Target, a response regulator receiver protein from Geobacteraceae: MEKRKVLFVDDDVQYLRLLISIVTDVGFDSCRASSAEEALALLATKRFEMMVTDLQMPGMDGLELSTLAKRLDPDMEIVLVTGAVSPEVLVRAATIGISTVLAKPCRVEEIKALVQEGAGASIPAAPTGSGAWRLGRCC

Starting nanobody, numbered sequentially along the chain: EVQLVESGGGLVQAGGSLGLSCSASGLISSILYMGWYRQAPGKQREFVARIYFVDYITYADTVKGRFTISRDNAKNTVYLQMNSLKPEDTAVYYCSSLTLSLREYWGQGTLVTVSS

Backbone model:
Amino acid sequence: MEKRKVLFVDDDVQYLRLLISIVTDVGFDSCRASSAEEALALLATKRFEMMVTDLQMPGMDGLELSTLAKRLDPDMEIVLVTGAVSPEVLVRAATIGISTVLAKPCRVEEIKALVQEGAGASIPAAPTGSGAWRLGRCC
Amino acid sequence: EVQLVESGGGLVQAGGSLGLSCSASGLISSILYMGWYRQAPGKQREFVARIYFVDYITYADTVKGRFTISRDNAKNTVYLQMNSLKPEDTAVYYCSSLTLSLREYWGQGTLVTVSS
Repeated sequence: MEKRKVLFVDDDVQYLRLLISIVTDVGFDSCRASSAEEALALLATKRFEMMVTDLQMPGMDGLELSTLAKRLDPDMEIVLVTGAVSPEVLVRAATIGISTVLAKPCRVEEIKALVQEGAGASIPAAPTGSGAWRLGRCC
Repeated sequence: EVQLVESGGGLVQAGGSLGLSCSASGLISSILYMGWYRQAPGKQREFVARIYFVDYITYADTVKGRFTISRDNAKNTVYLQMNSLKPEDTAVYYCSSLTLSLREYWGQGTLVTVSS
């Protein structure tokens, strides 16, 4: 049985190493990209069940990347991670077809749940009101 | 390996128009994006316009509304239509590409001179 693959996109290399260790512990394969262009190159040549992308990156940001990624594979689940959640970000994410928005810093449990269960994951509420937003398609 | 050849440069009066083209050859199926940069005398090379293989297009703020990038996939050619040209648009214009292996390729450049 072929393992599911997750693509992690973040310009913070140390954070990527943590995320990769989490998915390896639950039996998933993963690839990492430290830029939107590296992510697009991987998406052009490989199939992924999920992409977890940072919003704020130099050059092309995570929302622009997600737009292109959905053109390449409309069925791939996208999780957007951001330190600054706003109604504008949530509306844009929903329009693109992003399934979940997570507030930084992400908990290990949140990442595990999303990788294992996808859009149906039960994500524990954060004690301080930060958390996750489940999104449907807009328009 | 990708080879890029620019054409269309020349002398034009301020307010005029000029079209550039960039023909790609070699391993063209691996191109992630093609685009245009320019370098004026004594200045650093600056981004102008870029078109990705999924037809996503970006422009530098200084050229938005005046320049249009487009692609003819049958000819493996990217075009830059430059309208409302200003003397500060005078530069050597370079075609560039990035491949799926994240390798950059550059053309030889073509000179555009905008006289006042």

Every structure and binding effect here, however plausible, is computed rather than measured.

Q: The starting nanobody has no reliably modelled position on the target, so its contacts are unknown. Is Met34→Thr/Ile57→Glu/Thr58→Met/Glu104→Ser a gain or a loss for binding?

A: A predicted gain, and this becomes the current lead. Met58, in the binder's CDR2 loop, rests against target Met60, while the other new residues make no lasting contact. Pairing flexible, nonpolar methionines may help, though no single mutation can take the credit.

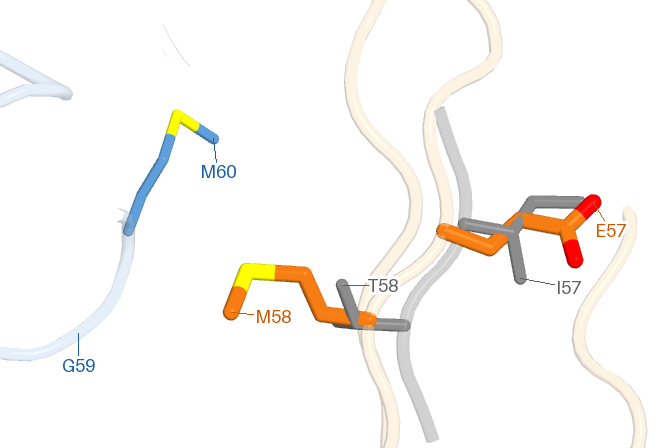
Thr58→Met and Ile57→Glu near target Gly59 and Met60, with old side chains gray, new ones orange and target residues blue. Dashes in these pictures mark polar contacts in a single prediction; only those that persist from model to model count as bonds in the text.

Q: Binder Leu32 in CDR1 touches target Glu37 and Leu40, and Leu102 in CDR3 touches target Glu38. In CDR2, Phe53 meets target Ala44 and Leu72, while Tyr56 lies against target Met60, Glu64 and Leu68, hydrogen bonding to the glutamate. True or false: Leu32→Ile/Phe53→Trp/Tyr56→Met/Leu102→Lys costs binding?

A: True, predicted binding falls sharply, and the lead stays. The variant has no dependable placement. Extra bulk at 53 or the missing ring at 56 could be responsible.

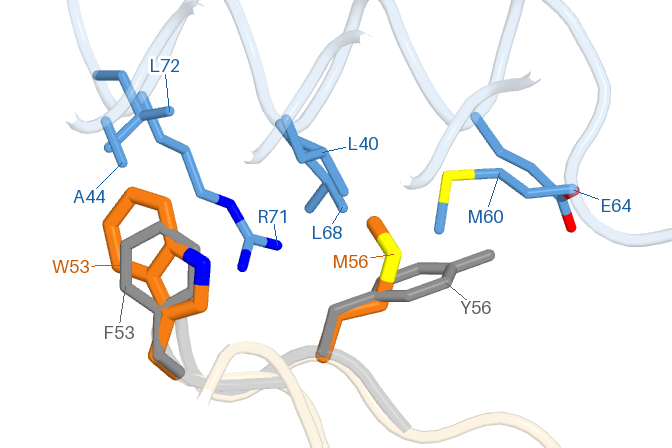
Tyr56→Met and Phe53→Trp overlaid on the earlier pose, with target Ala44, Met60, Glu64, Leu68 and Leu72.

Q: Does Phe53→Ile alone, replacing the ring against target Ala44 and Leu72, help or harm binding?

A: It helps in the prediction and is carried forward. Ile53 only grazes those residues, and binder Met58 loosens from target Met60. However, binder Tyr52, Val54 and Leu102 gain contacts with target Leu68, Arg71 and Glu37, respectively. A smaller side chain may let its neighbors settle closer.

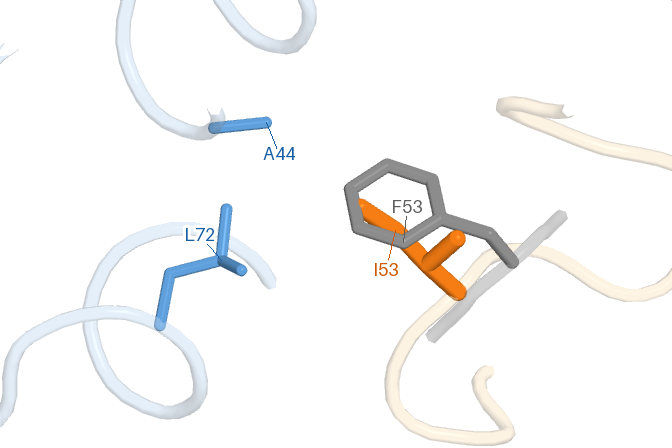
Phe53→Ile beside target Ala44 and Leu72.

Q: Binder Leu100 in CDR3 sits on target Ala41, Met58 brushes target Met60 and Glu64, and Ile31 and Thr34 have no consistent partner. Does Ile31→Thr/Thr34→Met/Met58→Ser/Leu100→Lys tend to improve or spoil binding?

A: It is predicted to spoil it badly, leaving no convincing complex, and is dropped. Lys100 is one suspect, since an alanine's methyl group offers nothing to offset burying a charge.

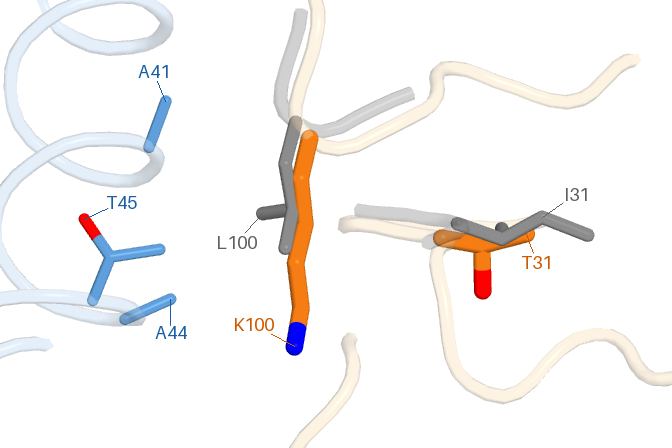
Leu100→Lys and Ile31→Thr with target Ala41, Ala44 and Thr45.

Q: Target Glu37 forms a salt bridge with binder Arg50, accepts a hydrogen bond from binder Tyr52, and touches binder Leu32 and Leu102. Does Leu32→Ile/Arg50→Pro/Tyr52→Phe/Leu102→Ile help or hurt?

A: It hurts modelled binding severely, so the lead holds. No clear binding arrangement emerges. Proline lacks arginine's charge and phenylalanine lacks tyrosine's hydroxyl, which probably strands the target's carboxylate. Proline may also distort the backbone.

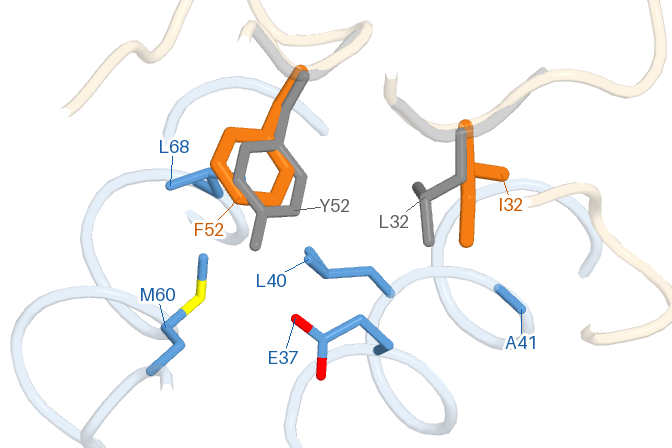
Tyr52→Phe and Leu32→Ile overlaid on the earlier pose, with target Glu37, Leu40, Met60 and Leu68.

Q: Binder Leu32, Arg50 and Tyr52 gather around target Glu37, while Tyr56 now leans on target Thr67 and Leu68. How does Leu32→Phe/Arg50→Tyr/Tyr52→Phe/Tyr56→Asn change affinity?

A: Expected affinity drops steeply, and the variant is set aside without a trustworthy placement. Again the charge and hydroxyl facing target Glu37 are removed, though the size changes at 32 and 56 could matter too.

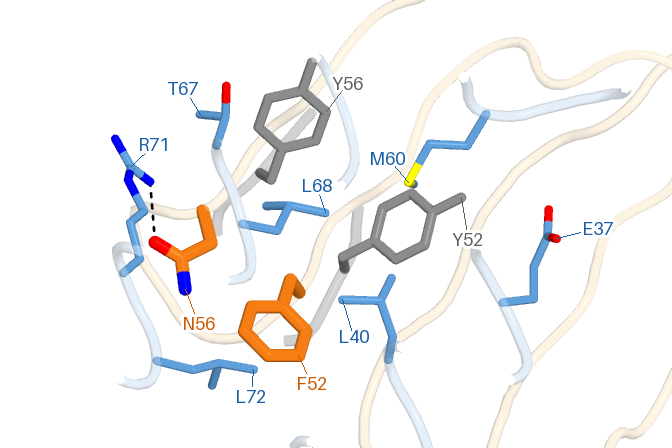
Tyr52→Phe and Tyr56→Asn with target Glu37, Leu40, Met60, Thr67 and Leu68.

Q: Binder Ile53 skims target Ala44 and Leu72, and Val54 nestles among target Leu68, Arg71 and Leu72. In CDR3, Leu98 meets target Glu37 and Leu100 meets target Ala41. Would you call Ile53→Val/Val54→Leu/Leu98→Trp/Leu100→Glu a gain or a loss?

A: A large computed loss, with the binder's position uncertain, so the lead stands. Tryptophan may crowd target Glu37, and glutamate at 100 would bring charge to a nonpolar spot near the target's own acidic residues.

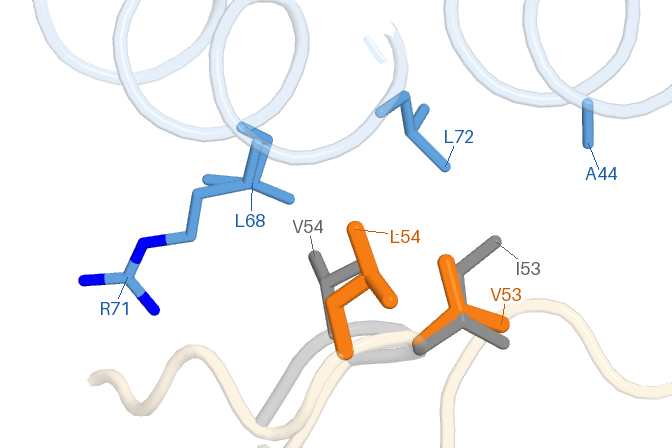
Val54→Leu and Ile53→Val overlaid on the earlier pose, with target Ala44, Leu68, Arg71 and Leu72.

Q: Binder Tyr56 lies against target Thr67 and Leu68. True or false: Tyr56→Asn by itself gives up some binding?

A: True, and a great deal by prediction, so it is not kept. This mutation alone leaves no reliable complex. Short, polar asparagine probably cannot cover the nonpolar surface that the aromatic ring spans.

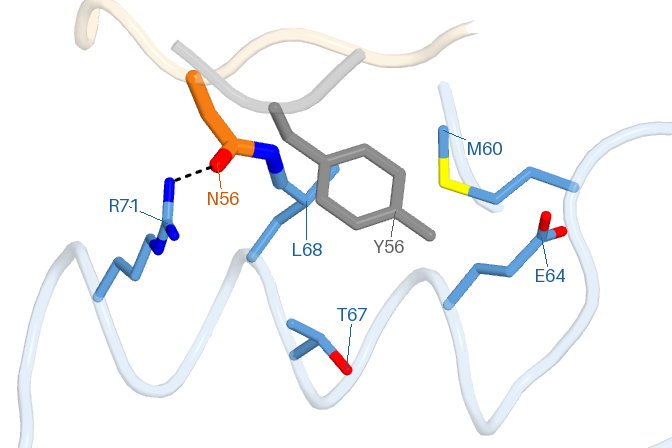
Tyr56→Asn with target Met60, Glu64, Thr67, Leu68 and Arg71.

Q: Binder Tyr33, Leu98 and Leu102 all touch target Glu37, the salt bridge partner of binder Arg50. Plainly, does Tyr33→Phe/Arg50→Gln/Leu98→Phe/Leu102→Gly help or harm?

A: It greatly harms predicted binding, and the lead is unchanged. The new contacts cannot be read with confidence, but neutral glutamine cannot form a salt bridge and glycine has no side chain to pack. Either could undermine this patch.

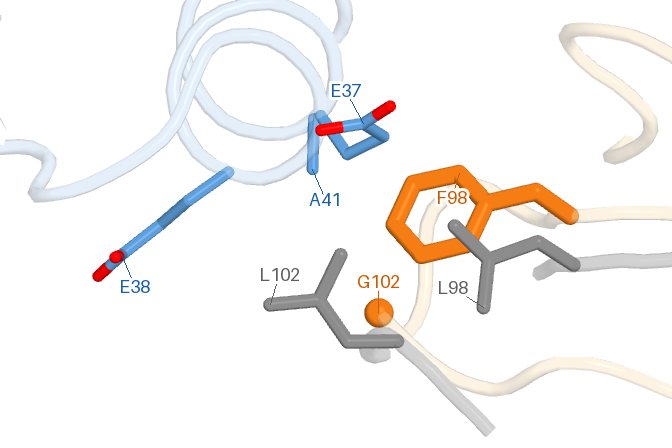
Leu98→Phe and Leu102→Gly with target Glu37, Glu38 and Ala41.

Q: Binder Tyr52 hydrogen bonds to target Glu37 and presses on target Leu40, Met60 and Leu68. Binder Tyr33 also meets that glutamate, while Ile53 and Asp55 make only glancing contact. Is Tyr33→Phe/Tyr52→Gln/Ile53→Leu/Asp55→Glu likely to improve or spoil binding?

A: It spoils computed binding by a wide margin and is discarded, with no settled placement. Glutamine can still donate a hydrogen bond, but it may be a poor substitute for the broad ring at 52.

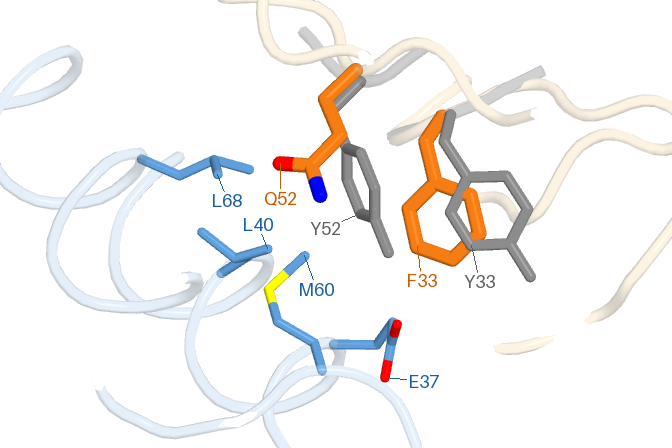
Tyr52→Gln and Tyr33→Phe overlaid on the earlier pose, with target Glu37, Leu40, Met60 and Leu68.

Q: Binder Asp55 just reaches target Arg71, and Met58 lightly brushes target Met60 and Glu64. Does Asp55→Glu/Met58→His help or hurt?

A: It hurts heavily in the prediction, giving no credible complex, and the lead remains. Such faint contacts do not explain so large an effect.

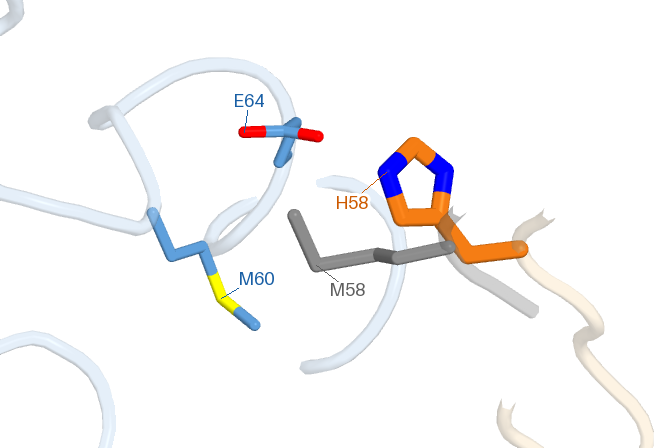
Met58→His beside target Met60 and Glu64.

Q: Binder Ser30 has no stable contact, while Val54 touches target Leu68, Arg71 and Leu72 and makes a backbone hydrogen bond to the arginine. What does Ser30→Gly/Val54→Leu do to affinity?

A: It raises predicted affinity, giving a new lead. Leu54 keeps the hydrogen bond and the packing against target Arg71 and Leu72, and Gly30 stays out of steady contact. Binder Tyr52 shifts some packing from target Leu68 to Glu37, which binder Leu102 leaves. The longer leucine may fit better, though glycine could help by relaxing CDR1. Val54→Leu also appeared in a losing combination, a reminder that a group's result says little about each member.

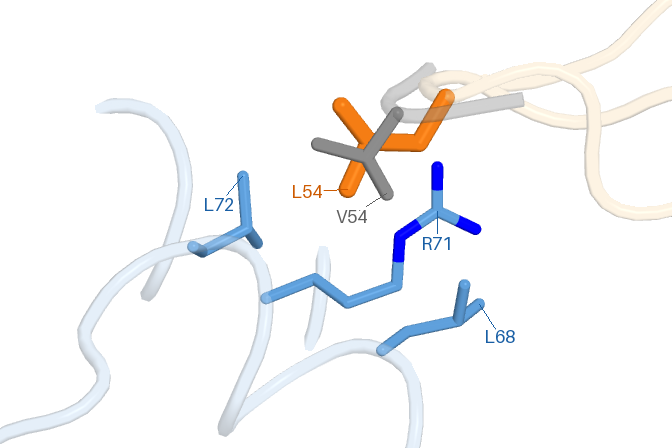
Val54→Leu with target Leu68, Arg71 and Leu72.

Q: In the current lead, binder Ile53 rests on target Leu72 and Leu102 on target Glu38. Is Ile53→Thr/Leu102→Tyr a gain or a loss?

A: A steep modelled loss, so neither mutation stays. The binder's placement becomes doubtful. Threonine's hydroxyl may suit the target leucine poorly, or tyrosine may be too bulky at 102.

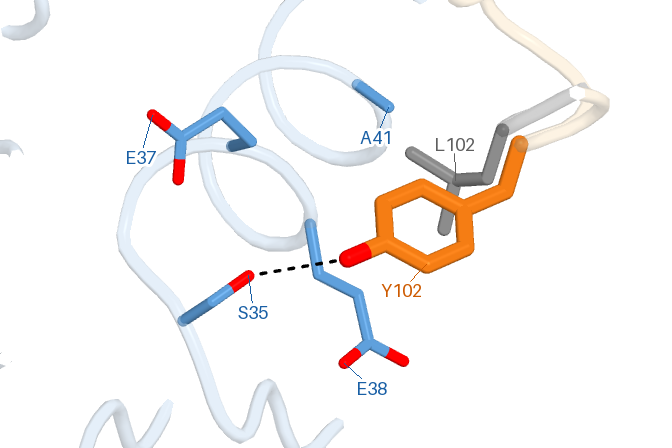
Leu102→Tyr with target Ser35, Glu37, Glu38 and Ala41.

Q: Binder Met58 is now back against target Met60. True or false: Met58→Ile weakens binding?

A: True, predicted binding declines, though less drastically, and methionine stays. Ile58 only skims target Met60 and Glu64. Both side chains are hydrophobic, so the likely difference is shape: branched isoleucine lacks methionine's reach and flexibility.

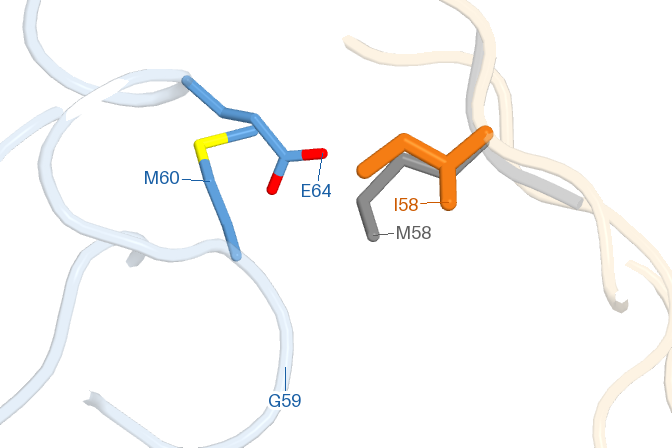
Met58→Ile with target Gly59, Met60 and Glu64.

Q: Binder Leu100 covers target Ala41 and Ala44. Is Leu100→Ser helpful or harmful?

A: Very harmful to computed binding, so leucine is retained. Ser100 hardly reaches target Ala41, and binder Leu32 trades its contact with target Glu37 for that alanine. Alanines a helical turn apart form a low, nonpolar surface that probably needs a sizeable hydrophobic partner.

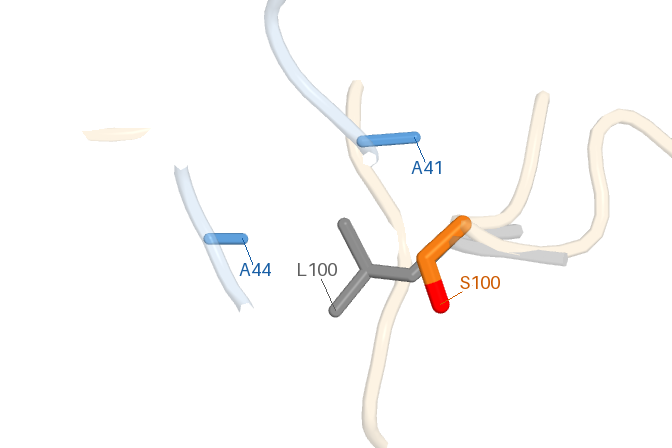
Leu100→Ser beside target Ala41 and Ala44.

Q: Binder Leu32 touches target Glu37 and Leu40, Ile53 touches target Leu72, and Leu102 touches target Glu38. Binder Tyr56 spans target Met60, Glu64 and Leu68, hydrogen bonding to the glutamate. Does Leu32→Val/Ile53→Met/Tyr56→Phe/Leu102→Met improve or spoil binding?

A: It improves predicted binding and becomes the current lead. Each position keeps its packing partners. Val32 adds target Ala41, Met53 adds target Leu40, Met102 adds target Glu37, and the unchanged Met58 picks up target Gly59. Phe56 gives up the hydrogen bond, suggesting that the ring matters more than the hydroxyl. Broader packing plausibly explains the gain, but the credit belongs to the set.

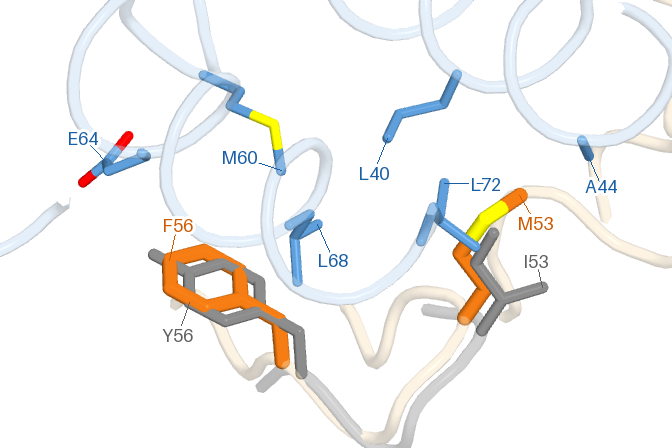
Tyr56→Phe and Ile53→Met with target Leu40, Met60, Glu64, Leu68 and Leu72.

Q: Binder Leu54 now sits among target Leu68, Arg71 and Leu72, with its backbone hydrogen bond to the arginine. How does Leu54→Gln affect affinity?

A: It lowers expected affinity sharply and is not adopted. No dependable complex remains. Glutamine has the same backbone to offer, so the likely problem is a polar amide against the target's leucines, where nonpolar valine and leucine both fit.

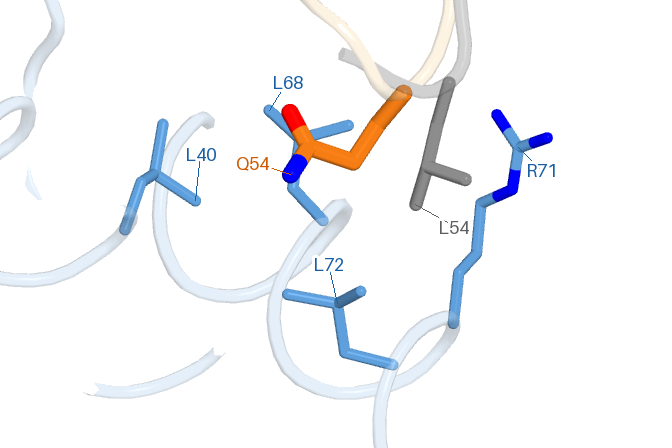
Leu54→Gln overlaid on the earlier pose, with target Leu40, Leu68, Arg71 and Leu72.

Q: Binder Val32 contacts target Glu37, Leu40 and Ala41, Met58 contacts target Gly59 and Met60, and Met102 contacts target Glu37 and Glu38. Binder Thr34 has no regular partner. Is Val32→Leu/Thr34→Met/Met58→Asn/Met102→Leu a gain or a loss?

A: A large predicted loss, so the lead holds. Leu32 keeps the same partners and Leu102 meets target Glu38 and Ala41, but neither Met34 nor Asn58 makes lasting contact. Binder Arg50 also loses its salt bridge, and Met53 its packing against target Leu40 and Leu72. Neither was mutated, which suggests that the changes shift how the binder sits.

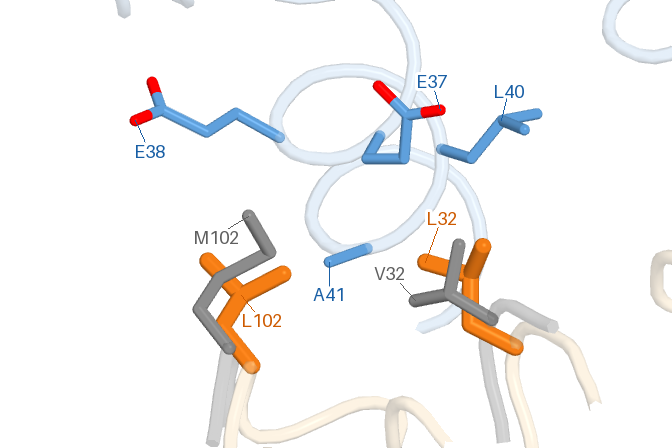
Val32→Leu and Met102→Leu with target Glu37, Glu38, Leu40 and Ala41.

The best design overall carries Ser30→Gly/Leu32→Val/Met34→Thr/Phe53→Met/Val54→Leu/Tyr56→Phe/Ile57→Glu/Thr58→Met/Leu102→Met/Glu104→Ser. It is predicted to bind far better than the starting nanobody, with a confidently modelled interface.

Its sequence: EVQLVESGGGLVQAGGSLGLSCSASGLISGIVYTGWYRQAPGKQREFVARIYMLDFEMYADTVKGRFTISRDNAKNTVYLQMNSLKPEDTAVYYCSSLTLSMRSYWGQGTLVTVSS

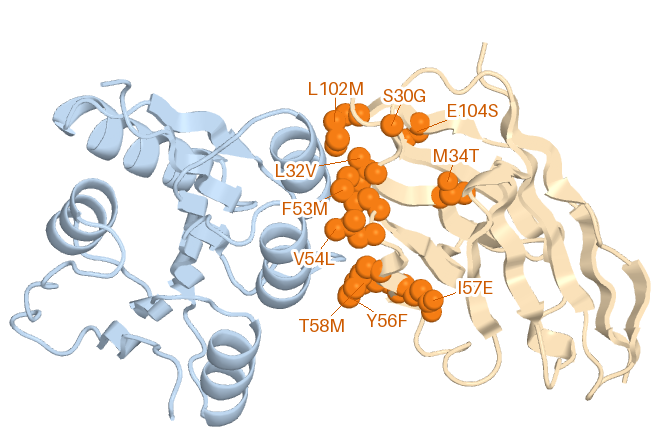
The final complex, with the target pale blue, the binder pale orange and side chains that differ from the start as orange spheres.

Against this target, the predictions favor a polar anchor within a largely hydrophobic interface. Binder Arg50 supplies a positive charge and Tyr52 a hydroxyl for target Glu37, with binder Val32, Tyr33, Leu98 and Met102 packed around it. Every variant altering 50 or 52 fares far worse, although neither position is changed alone.

For the target surface around Leu40, Met60, Leu68 and Leu72, the predictions favor a nonaromatic hydrophobic residue at binder position 53, leucine at 54, an aromatic ring at 56 and a long, flexible methionine at 58. Target Ala41 and Ala44 are best covered by leucine at binder position 100. The clearest things to avoid, each shown by a single mutation, are polar replacements such as Gln54, Asn56 and Ser100 and, less severely, a shorter, branched isoleucine at 58.